Fitting a minibinder to a gene transfer agent protein

How do you grip a surface where greasy side chains sit among charges? This site on a gene transfer agent protein from Rhodobacterales offers strands bearing leucine and valine, bordered by acidic loops. A binder has to cover the nonpolar parts without leaving polar groups stranded away from water.

The target sequence is: MSASAALQIALIAHLKADPAVSGHLGERIFDNAPVGASYPYLTLGPAQEIDDSADCVDGSECFQQIDIWTQEGGSQLSAKTICGAVRQSIRYSDLELADPYALVLVDVTSWSVIGDPDEKVAHGIVTVRALVDGL

The starting design, a helical minibinder of 76 residues, is: MRDRLEALIEELVEYRRMLGFIDLSEKDKEDFKNLSRDITLTWIAWRKTGSKDVELGDEVTRLVNMYIAAAEEKLN

Structure prediction before any mutation:
């Protein structure tokens, strides 16, 4: 298992358990969305893992994109609201990672909302950064 | 307290990275490894108290400051 895999599992579990997030999304928090998923929903996007080890520590810096999809006739308000809720949920979270991984820090480095080529869909993009030690 | 301790942990991580660019004795490597592990475990324990336990928070602060002081001595 990698630090990024442990992070993904913990992130999904955490977001599903937080009423501030599940109040918007219900159970529609996916690693990969099923065909025909109802709006709004959240999926995990690209991940990047950068070795942050030193002679003294087995460390990783993980970046995980979170994608939020809404459809309100072209409005971006719902996507912005959900991105904000996701950011607040992740900030200061105490994600429980599988052994031997330990969460050192987690935060949202940025989020944005763009229009999808389908003019009725908004796409929220949330970037999570985590520092993870292997104990 | 959470914001202050997170800033200390971020500073710790920067010193861990800086030490990666210098040659340390095997004893120093082991000492920093053990201290880093102790800090991470204490930090996690503090968070599990709901980020409120004063004694554990003070211990995180003490251990991080020990790490930074030792690291600065090696970097200078």
């Amino acid at each position: 298992m990698s630090a990024s895999a442990a992070l993904q599992i913990a992130l999904i579990a955490h977001l599903k358990a937080d009423p501030a997030v599940s109040g918007h999304l219900g159970e529609r928090i996916f690693d990969n969305a099923p065909v025909g998923a109802s709006y709004p929903y959240l999926t995990l996007g690209p991940a990047q893992e950068i070795d942050d080890s030193a002679d003294c520590v087995d460390g990783s810096e993980c970046f995980q994109q979170i994608d939020i999809w809404t459809q309100e006739g072209g409005s971006q308000l719902s996507a912005k609201t959900i991105c904000g809720a996701v950011r607040q949920s992740i900030r200061y979270s105490d994600l429980e990672l599988a052994d031997p991984y330990a969460l050192v820090l987690v935060d949202v480095t940025s989020w944005s909302v763009i229009g999808d080529p389908d003019e009725k869909v908004a796409h929220g993009i949330v970037t999570v950064r985590a520092l993870v030690d292997g104990l | 307290m959470r914001d202050r301790l997170e800033a200390l942990i971020e500073e710790l991580v920067e010193y861990r990275r800086m030490l990666g660019f210098i040659d340390l004795s095997e004893k120093d490597k082991e000492d920093f490894k053990n201290l880093s592990r102790d800090i991470t475990l204490t930090w996690i324990a503090w968070r599990k108290t709901g980020s409120k336990d004063v004694e554990l928070g003070d211990e995180v602060t003490r251990l991080v400051n020990m790490y930074i002081a030792a690291a600065e001595e090696k970097l200078n």

Every structure and every effect on binding here comes from computation, not experiment. Each round changes the template, meaning the best binder so far.

Q: The binder's S36, in helix 2, only grazes the target's C56 and V57. If the template acquires S36N, which way does predicted binding move?

A: Probably nowhere. The asparagine rests against target V57 and hydrogen-bonds to D133, but the binder's R2 loses a salt bridge and R47 a backbone hydrogen bond. Gains and losses may cancel, and the template stays.

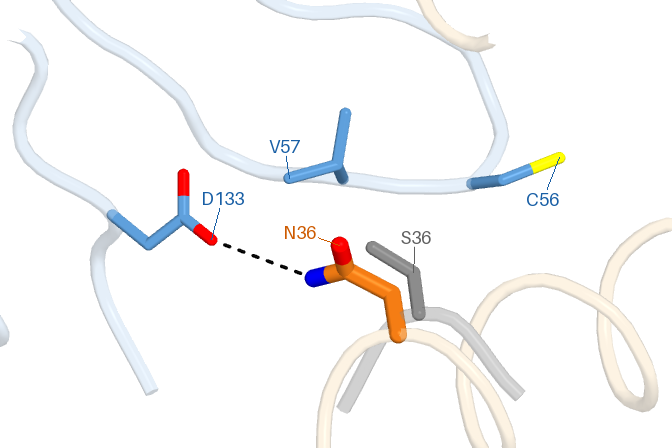
S36N near target C56, V57 and D133, with the old side chain gray, the new one orange and the target blue. Dashes in these pictures mark polar contacts in a single prediction; the discussion ignores those that don't recur across predictions.

Q: The binder's R2, in helix 1, holds target Y92 and D94. Its R47, in helix 2, pairs with D94 and bonds to the backbone of target L103 and V104, while loop residue L24 has no steady partner. True or false: R2K+L24V+R47H weakens predicted binding.

A: True, and severely. No credible complex emerges. Histidine lacks arginine's reach and dependable charge, though the other changes may contribute.

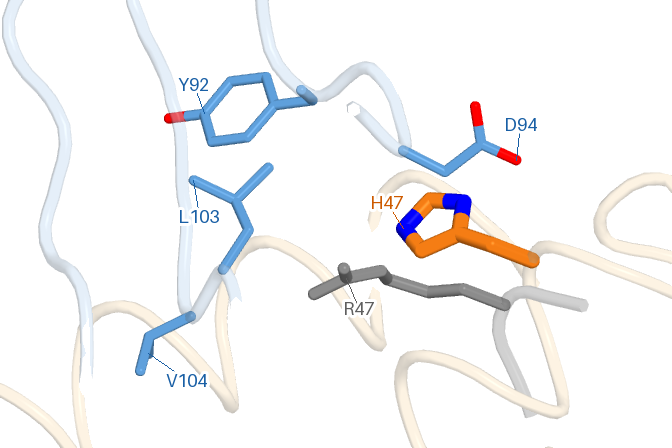
R47H with target Y92, D94, L103 and V104.

Q: In helix 1, D3 and E6 contact target Y92, and E6 also touches L105. The binder's R17 pairs with target D52 and E61. Briefly: D3N+E6D+R17K and binding?

A: No real effect is predicted. N3 lets go, D6 keeps target Y92, and K17 keeps the E61 salt bridge. The binder's E10 shifts onto Y92, perhaps compensating. The template stays.

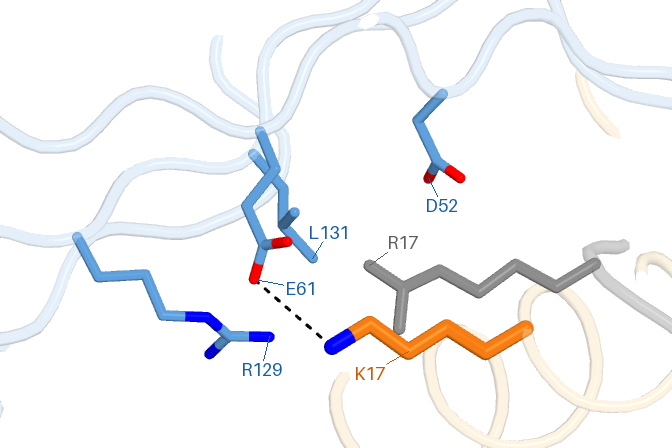
R17K with target D52, E61, R129 and L131.

Q: K29, in helix 2, forms a salt bridge with target D55. Suppose the template takes K29E: where does predicted binding go?

A: Downward, most likely. The glutamate finds no steady partner. Since this is a lone change, we can reasonably infer that the acidic loop favors a positive neighbor.

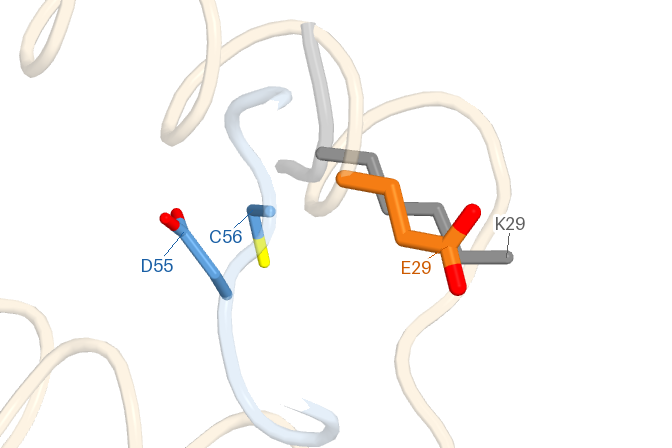
K29E with target D55 and C56.

Q: The binder's G20 brushes target A54, R37 brushes target L135, and L41 sits against that same leucine. True or false: G20M+R37V+L41W lowers predicted binding.

A: True, by a wide margin, and the binder has no reliable placement. Methionine and tryptophan may crowd the interface, but no single change can be blamed.

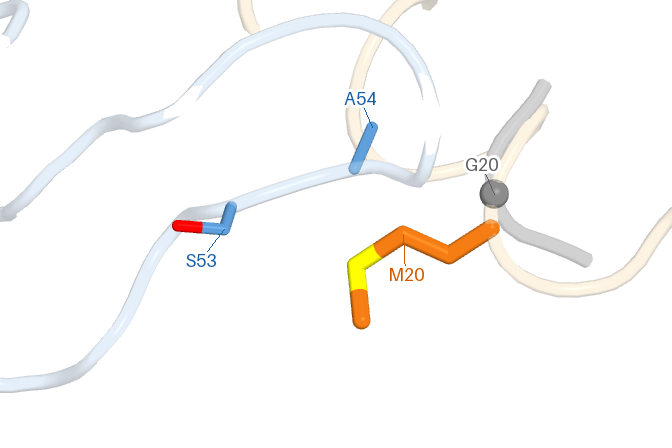
G20M with target S53 and A54.

Q: The binder's E10 lies against target L105, while R17 and R47 form salt bridges with target acids. Briefly: E10A+R17L+R47L and binding?

A: They badly impair it in the prediction, leaving the binder's position uncertain. Leucine cannot replace either arginine's charge pairing, which plausibly accounts for some of the damage.

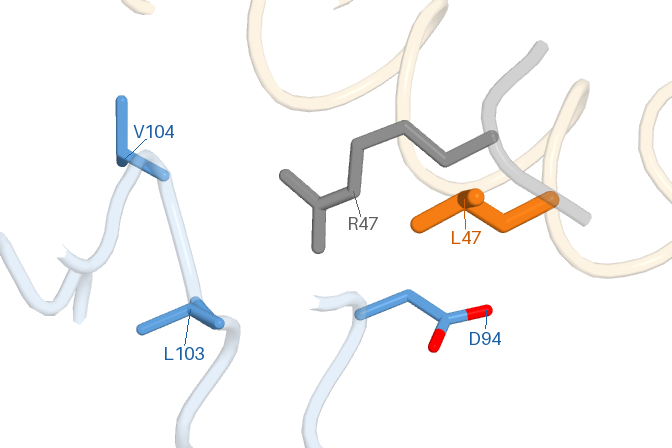
R47L with target D94, L103 and V104.

Q: W43, in helix 2, lies against target V104 and hydrogen-bonds to its backbone. The binder's R2 holds target Y92 and D94, and E10 touches L105. Which way would R2Y+E10T+W43F send predicted binding?

A: Far downward. Y2 still touches target Y92 but cannot form a salt bridge, and T10 hardly reaches L105. F43 meets L105 but has no ring NH to offer the backbone, one possible cause among several.

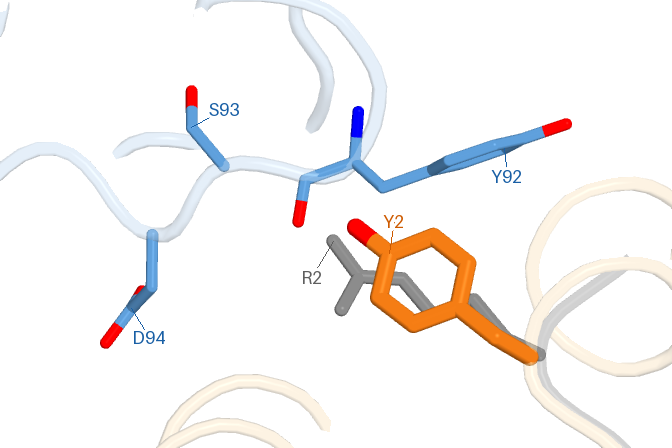
R2Y with target Y92, S93 and D94.

Q: The binder's I9 covers target L105, and I44 covers A102. Its R16 lies along target V57 and pairs with D133. True or false: I9E+R16K+I44V costs predicted binding.

A: True, and it costs a lot. No dependable arrangement is found. Putting a charge against the target's leucine is a likely penalty, though it is not tested alone.

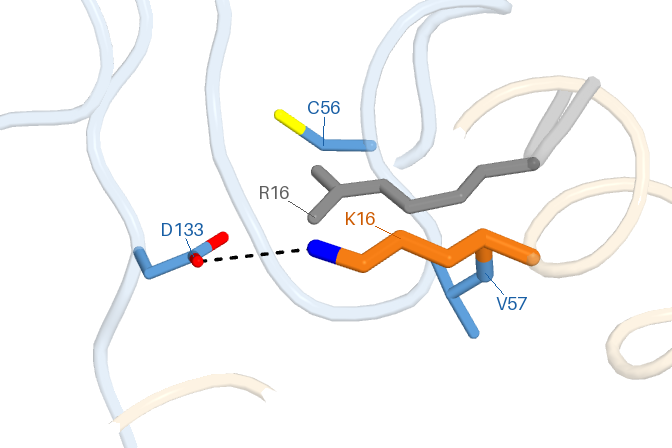
R16K with target C56, V57 and D133.

Q: The binder's W43 supplies both packing and a backbone hydrogen bond at target V104. Briefly: W43Y and binding?

A: It sharply impairs predicted binding. Tyrosine only skims target V104 and L105, the hydrogen bond disappears, and the binder's I9 loses L105. An aromatic ring alone seems insufficient; tryptophan's shape and NH placement probably matter.

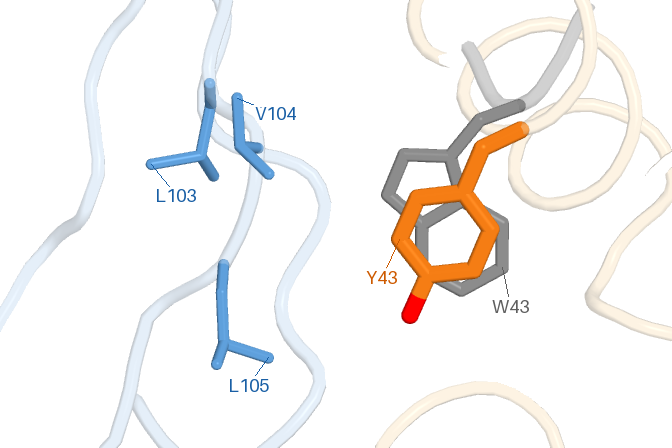
W43Y with target L103, V104 and L105.

Q: The binder's R2 holds target Y92 and D94, E10 touches L105, and L24 has no steady contact. If the template acquires R2D+E10D+L24N, where does predicted binding head?

A: It stays about flat, but the binder sits differently. D2 has no partner, D10 pairs with target R129, and N24 grazes L135. R2 looks dispensable, at least in this arrangement. The template stays.

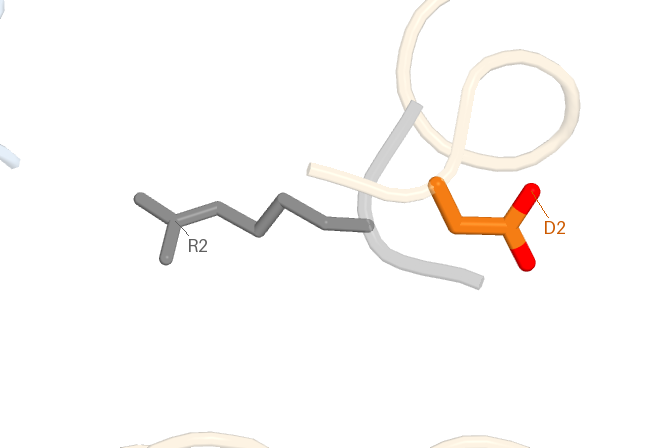
R2D, with the old binder laid onto the new pose and no target residue close enough to draw.

Q: In helix 2, T40 hydrogen-bonds to target D133 and touches L135. The binder's I44 covers target A102, and R47 holds D94 and the nearby backbone. True or false: T40H+I44F+R47M reduces predicted binding.

A: True, drastically, with no trustworthy complex to inspect. The new rings may be too bulky, and methionine cannot make arginine's polar bonds.

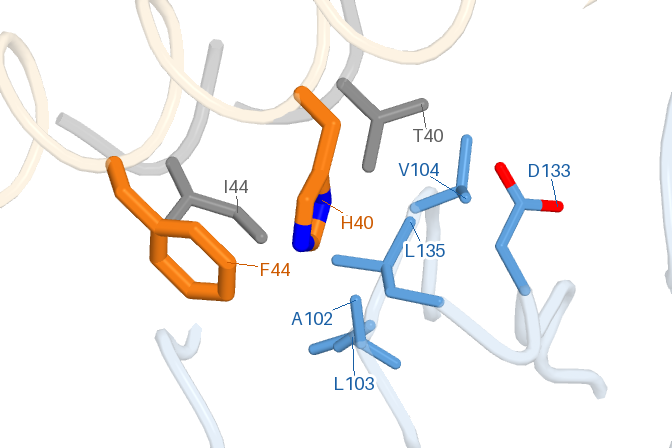
T40H and I44F, laid onto the earlier pose, with target A102, L103, V104, D133 and L135.

Q: The binder's T40 offers its hydroxyl to target D133 while touching L135. Briefly: T40V and binding?

A: It improves predicted binding. Valine, similar in shape but with a methyl replacing the hydroxyl, gives up the hydrogen bond and settles against target V104. Nonpolar packing seems worth more here, even though the binder's R2 and R47 lose polar contacts too. This becomes the template.

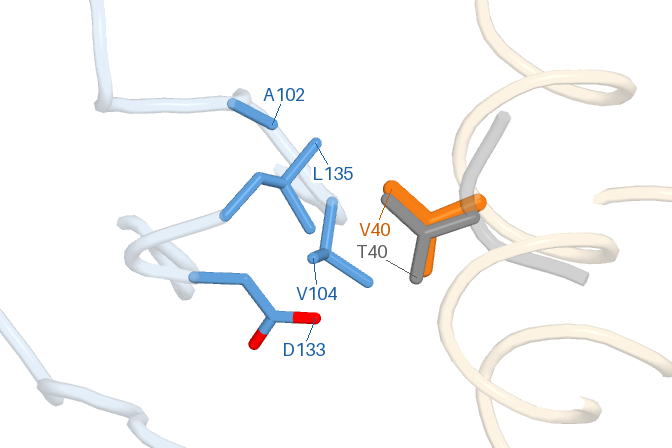
T40V with target A102, V104, D133 and L135.

Q: D53, in a binder loop, has no lasting target contact. Which way would D53S move predicted binding?

A: Probably nowhere. Serine makes no steady contact either, as expected for a position away from the interface. The change is not kept.

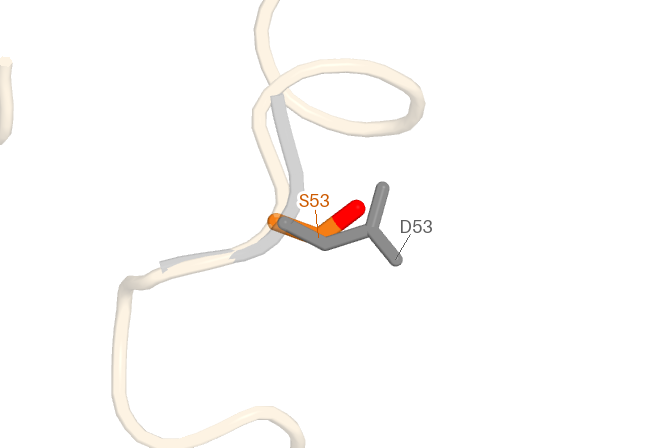
D53S, with no target residue close enough to draw.

Q: The binder's R2 now only skims target R91, Y92 and S93. Its R16 holds target V57 and D133, and R37 touches L135. True or false: R2T+R16A+R37Q weakens predicted binding.

A: True, greatly, and no convincing placement remains. Alanine can supply neither R16's reach nor its salt bridge, making it a leading suspect.

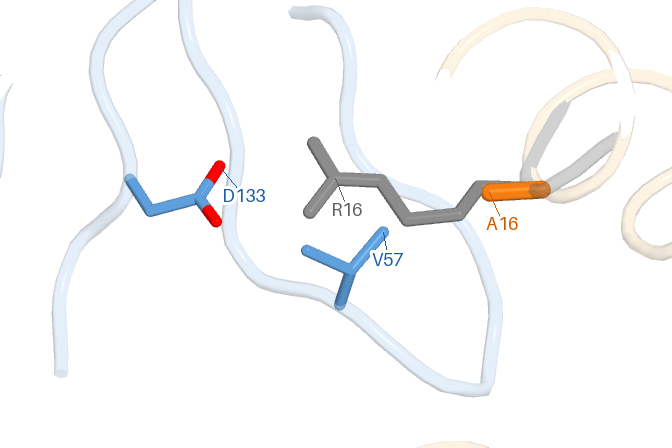
R16A, laid onto the earlier pose, with target V57 and D133.

Q: The binder's R17 pairs with target D52, R37 touches L135, and R47 grips D94 and the L103 backbone. Briefly: R17K+R37E+R47S and binding?

A: They impair it heavily in the model. K17 loses the salt bridge yet remains near the target's positive R129, E37 keeps L135, and S47 scarcely reaches D94. Since R17K was tolerated in round 3, suspicion falls more on the loss of R47 or the added negative charge.

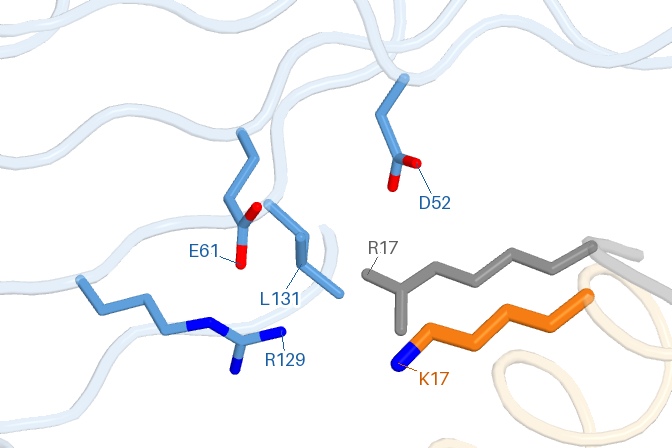
R17K with target D52, E61, R129 and L131.

Q: The binder's S36 grazes target V57, I44 covers A102, and loop residue G50 has no steady contact. Suppose the template takes S36N+I44V+G50R: where does predicted binding go?

A: Upward, most likely. N36 hydrogen-bonds to target D133, V44 lightly touches A102 and L103, and R50 finds no steady partner. The binder's K29 also gains target C56. S36N made no difference in round 1, but might now replace the bond that T40V gave up. Credit cannot be separated, and all three changes enter the template.

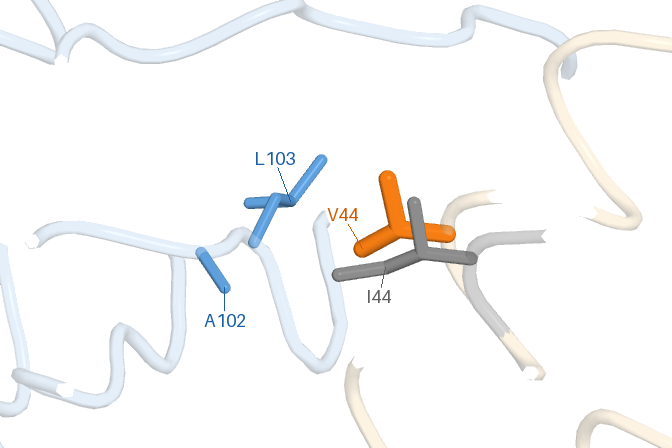
I44V with target A102 and L103.

Q: The binder's V40 contacts target V104 and L135, W43 bonds to the V104 backbone, and R47 holds D94 and L103. True or false: V40F+W43Q+R47Y lowers predicted binding.

A: True, steeply. The model cannot place the binder with confidence. Added bulk at position 40, the missing indole and the lost charge could each disrupt this stretch of helix 2.

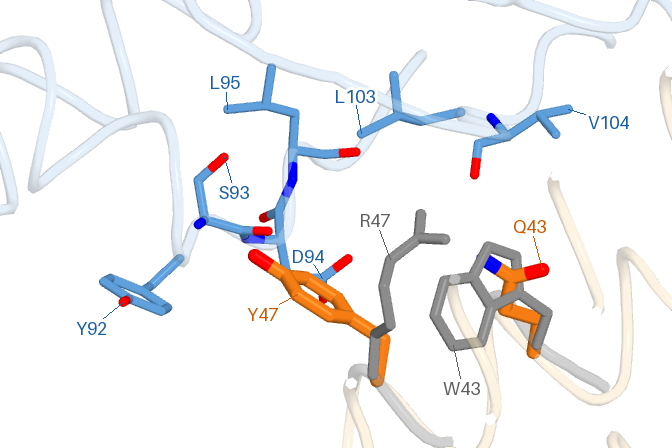
R47Y and W43Q, laid onto the earlier pose, with target residues including D94, L103 and V104.

Q: The binder's I9 covers target L105, R16 holds V57 and D133, and F32 rests on C56. Briefly: I9G+R16L+F32V and binding?

A: They are predicted to impair it severely, with no settled complex. Together they strip away nonpolar surface and a salt bridge, and glycine may also loosen helix 1.

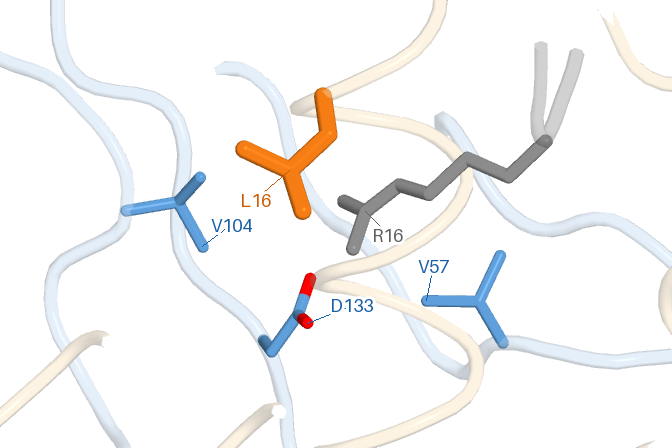
R16L, laid onto the earlier pose, with target V57, V104 and D133.

Q: The binder's W43 hydrogen-bonds to the backbone of target V104. If the template acquires W43M, which way does predicted binding move?

A: Far downward. Methionine touches target V104 but cannot donate that bond. The binder's V40 loses V104, and R47 loses its salt bridge while gaining a backbone bond. As with tyrosine, the result suggests that tryptophan also helps seat its neighbors.

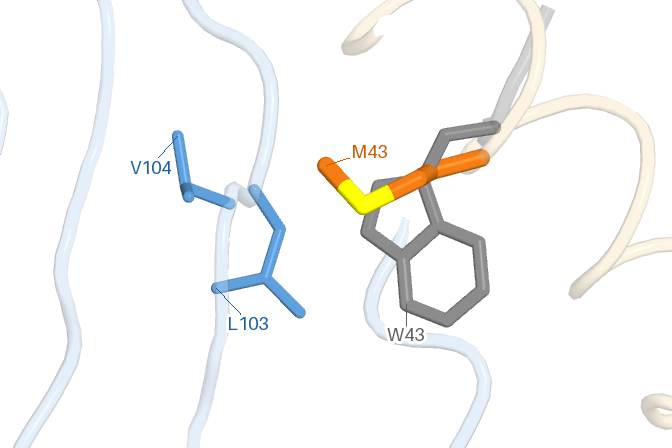
W43M with target L103 and V104.

The best design is the template from round 16, carrying S36N+T40V+I44V+G50R, and it is predicted to bind far better than the start.

Its sequence is: MRDRLEALIEELVEYRRMLGFIDLSEKDKEDFKNLNRDIVLTWVAWRKTRSKDVELGDEVTRLVNMYIAAAEEKLN

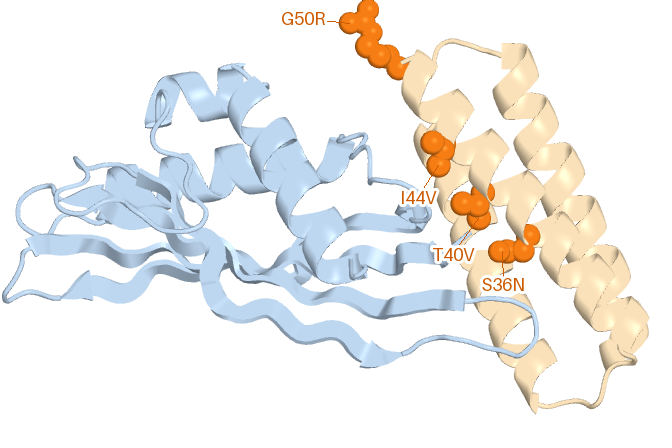
The final complex, with the target pale blue, the binder pale orange and side chains that differ from the start as orange spheres.

So what does this target want? The predictions favor tryptophan at binder position 43, bonded to the target's V104 backbone, with a compact nonpolar valine at 40 and a positive side chain at 29 facing target D55. Single changes support each of these choices.

Combined changes suggest keeping the binder's R47 for target D94 and the L103 backbone, R16 for D133, and nonpolar I9 and F32 for L105 and C56. Asparagine at 36 supplies another partner for target D133, while binder positions 2, 3, 6 and 53 appear more forgiving. The predictions argue against replacing W43 or putting an acid at 29 and, more tentatively, against bulky rings at 40, 41 or 44 and any loss of the arginines at 16 and 47.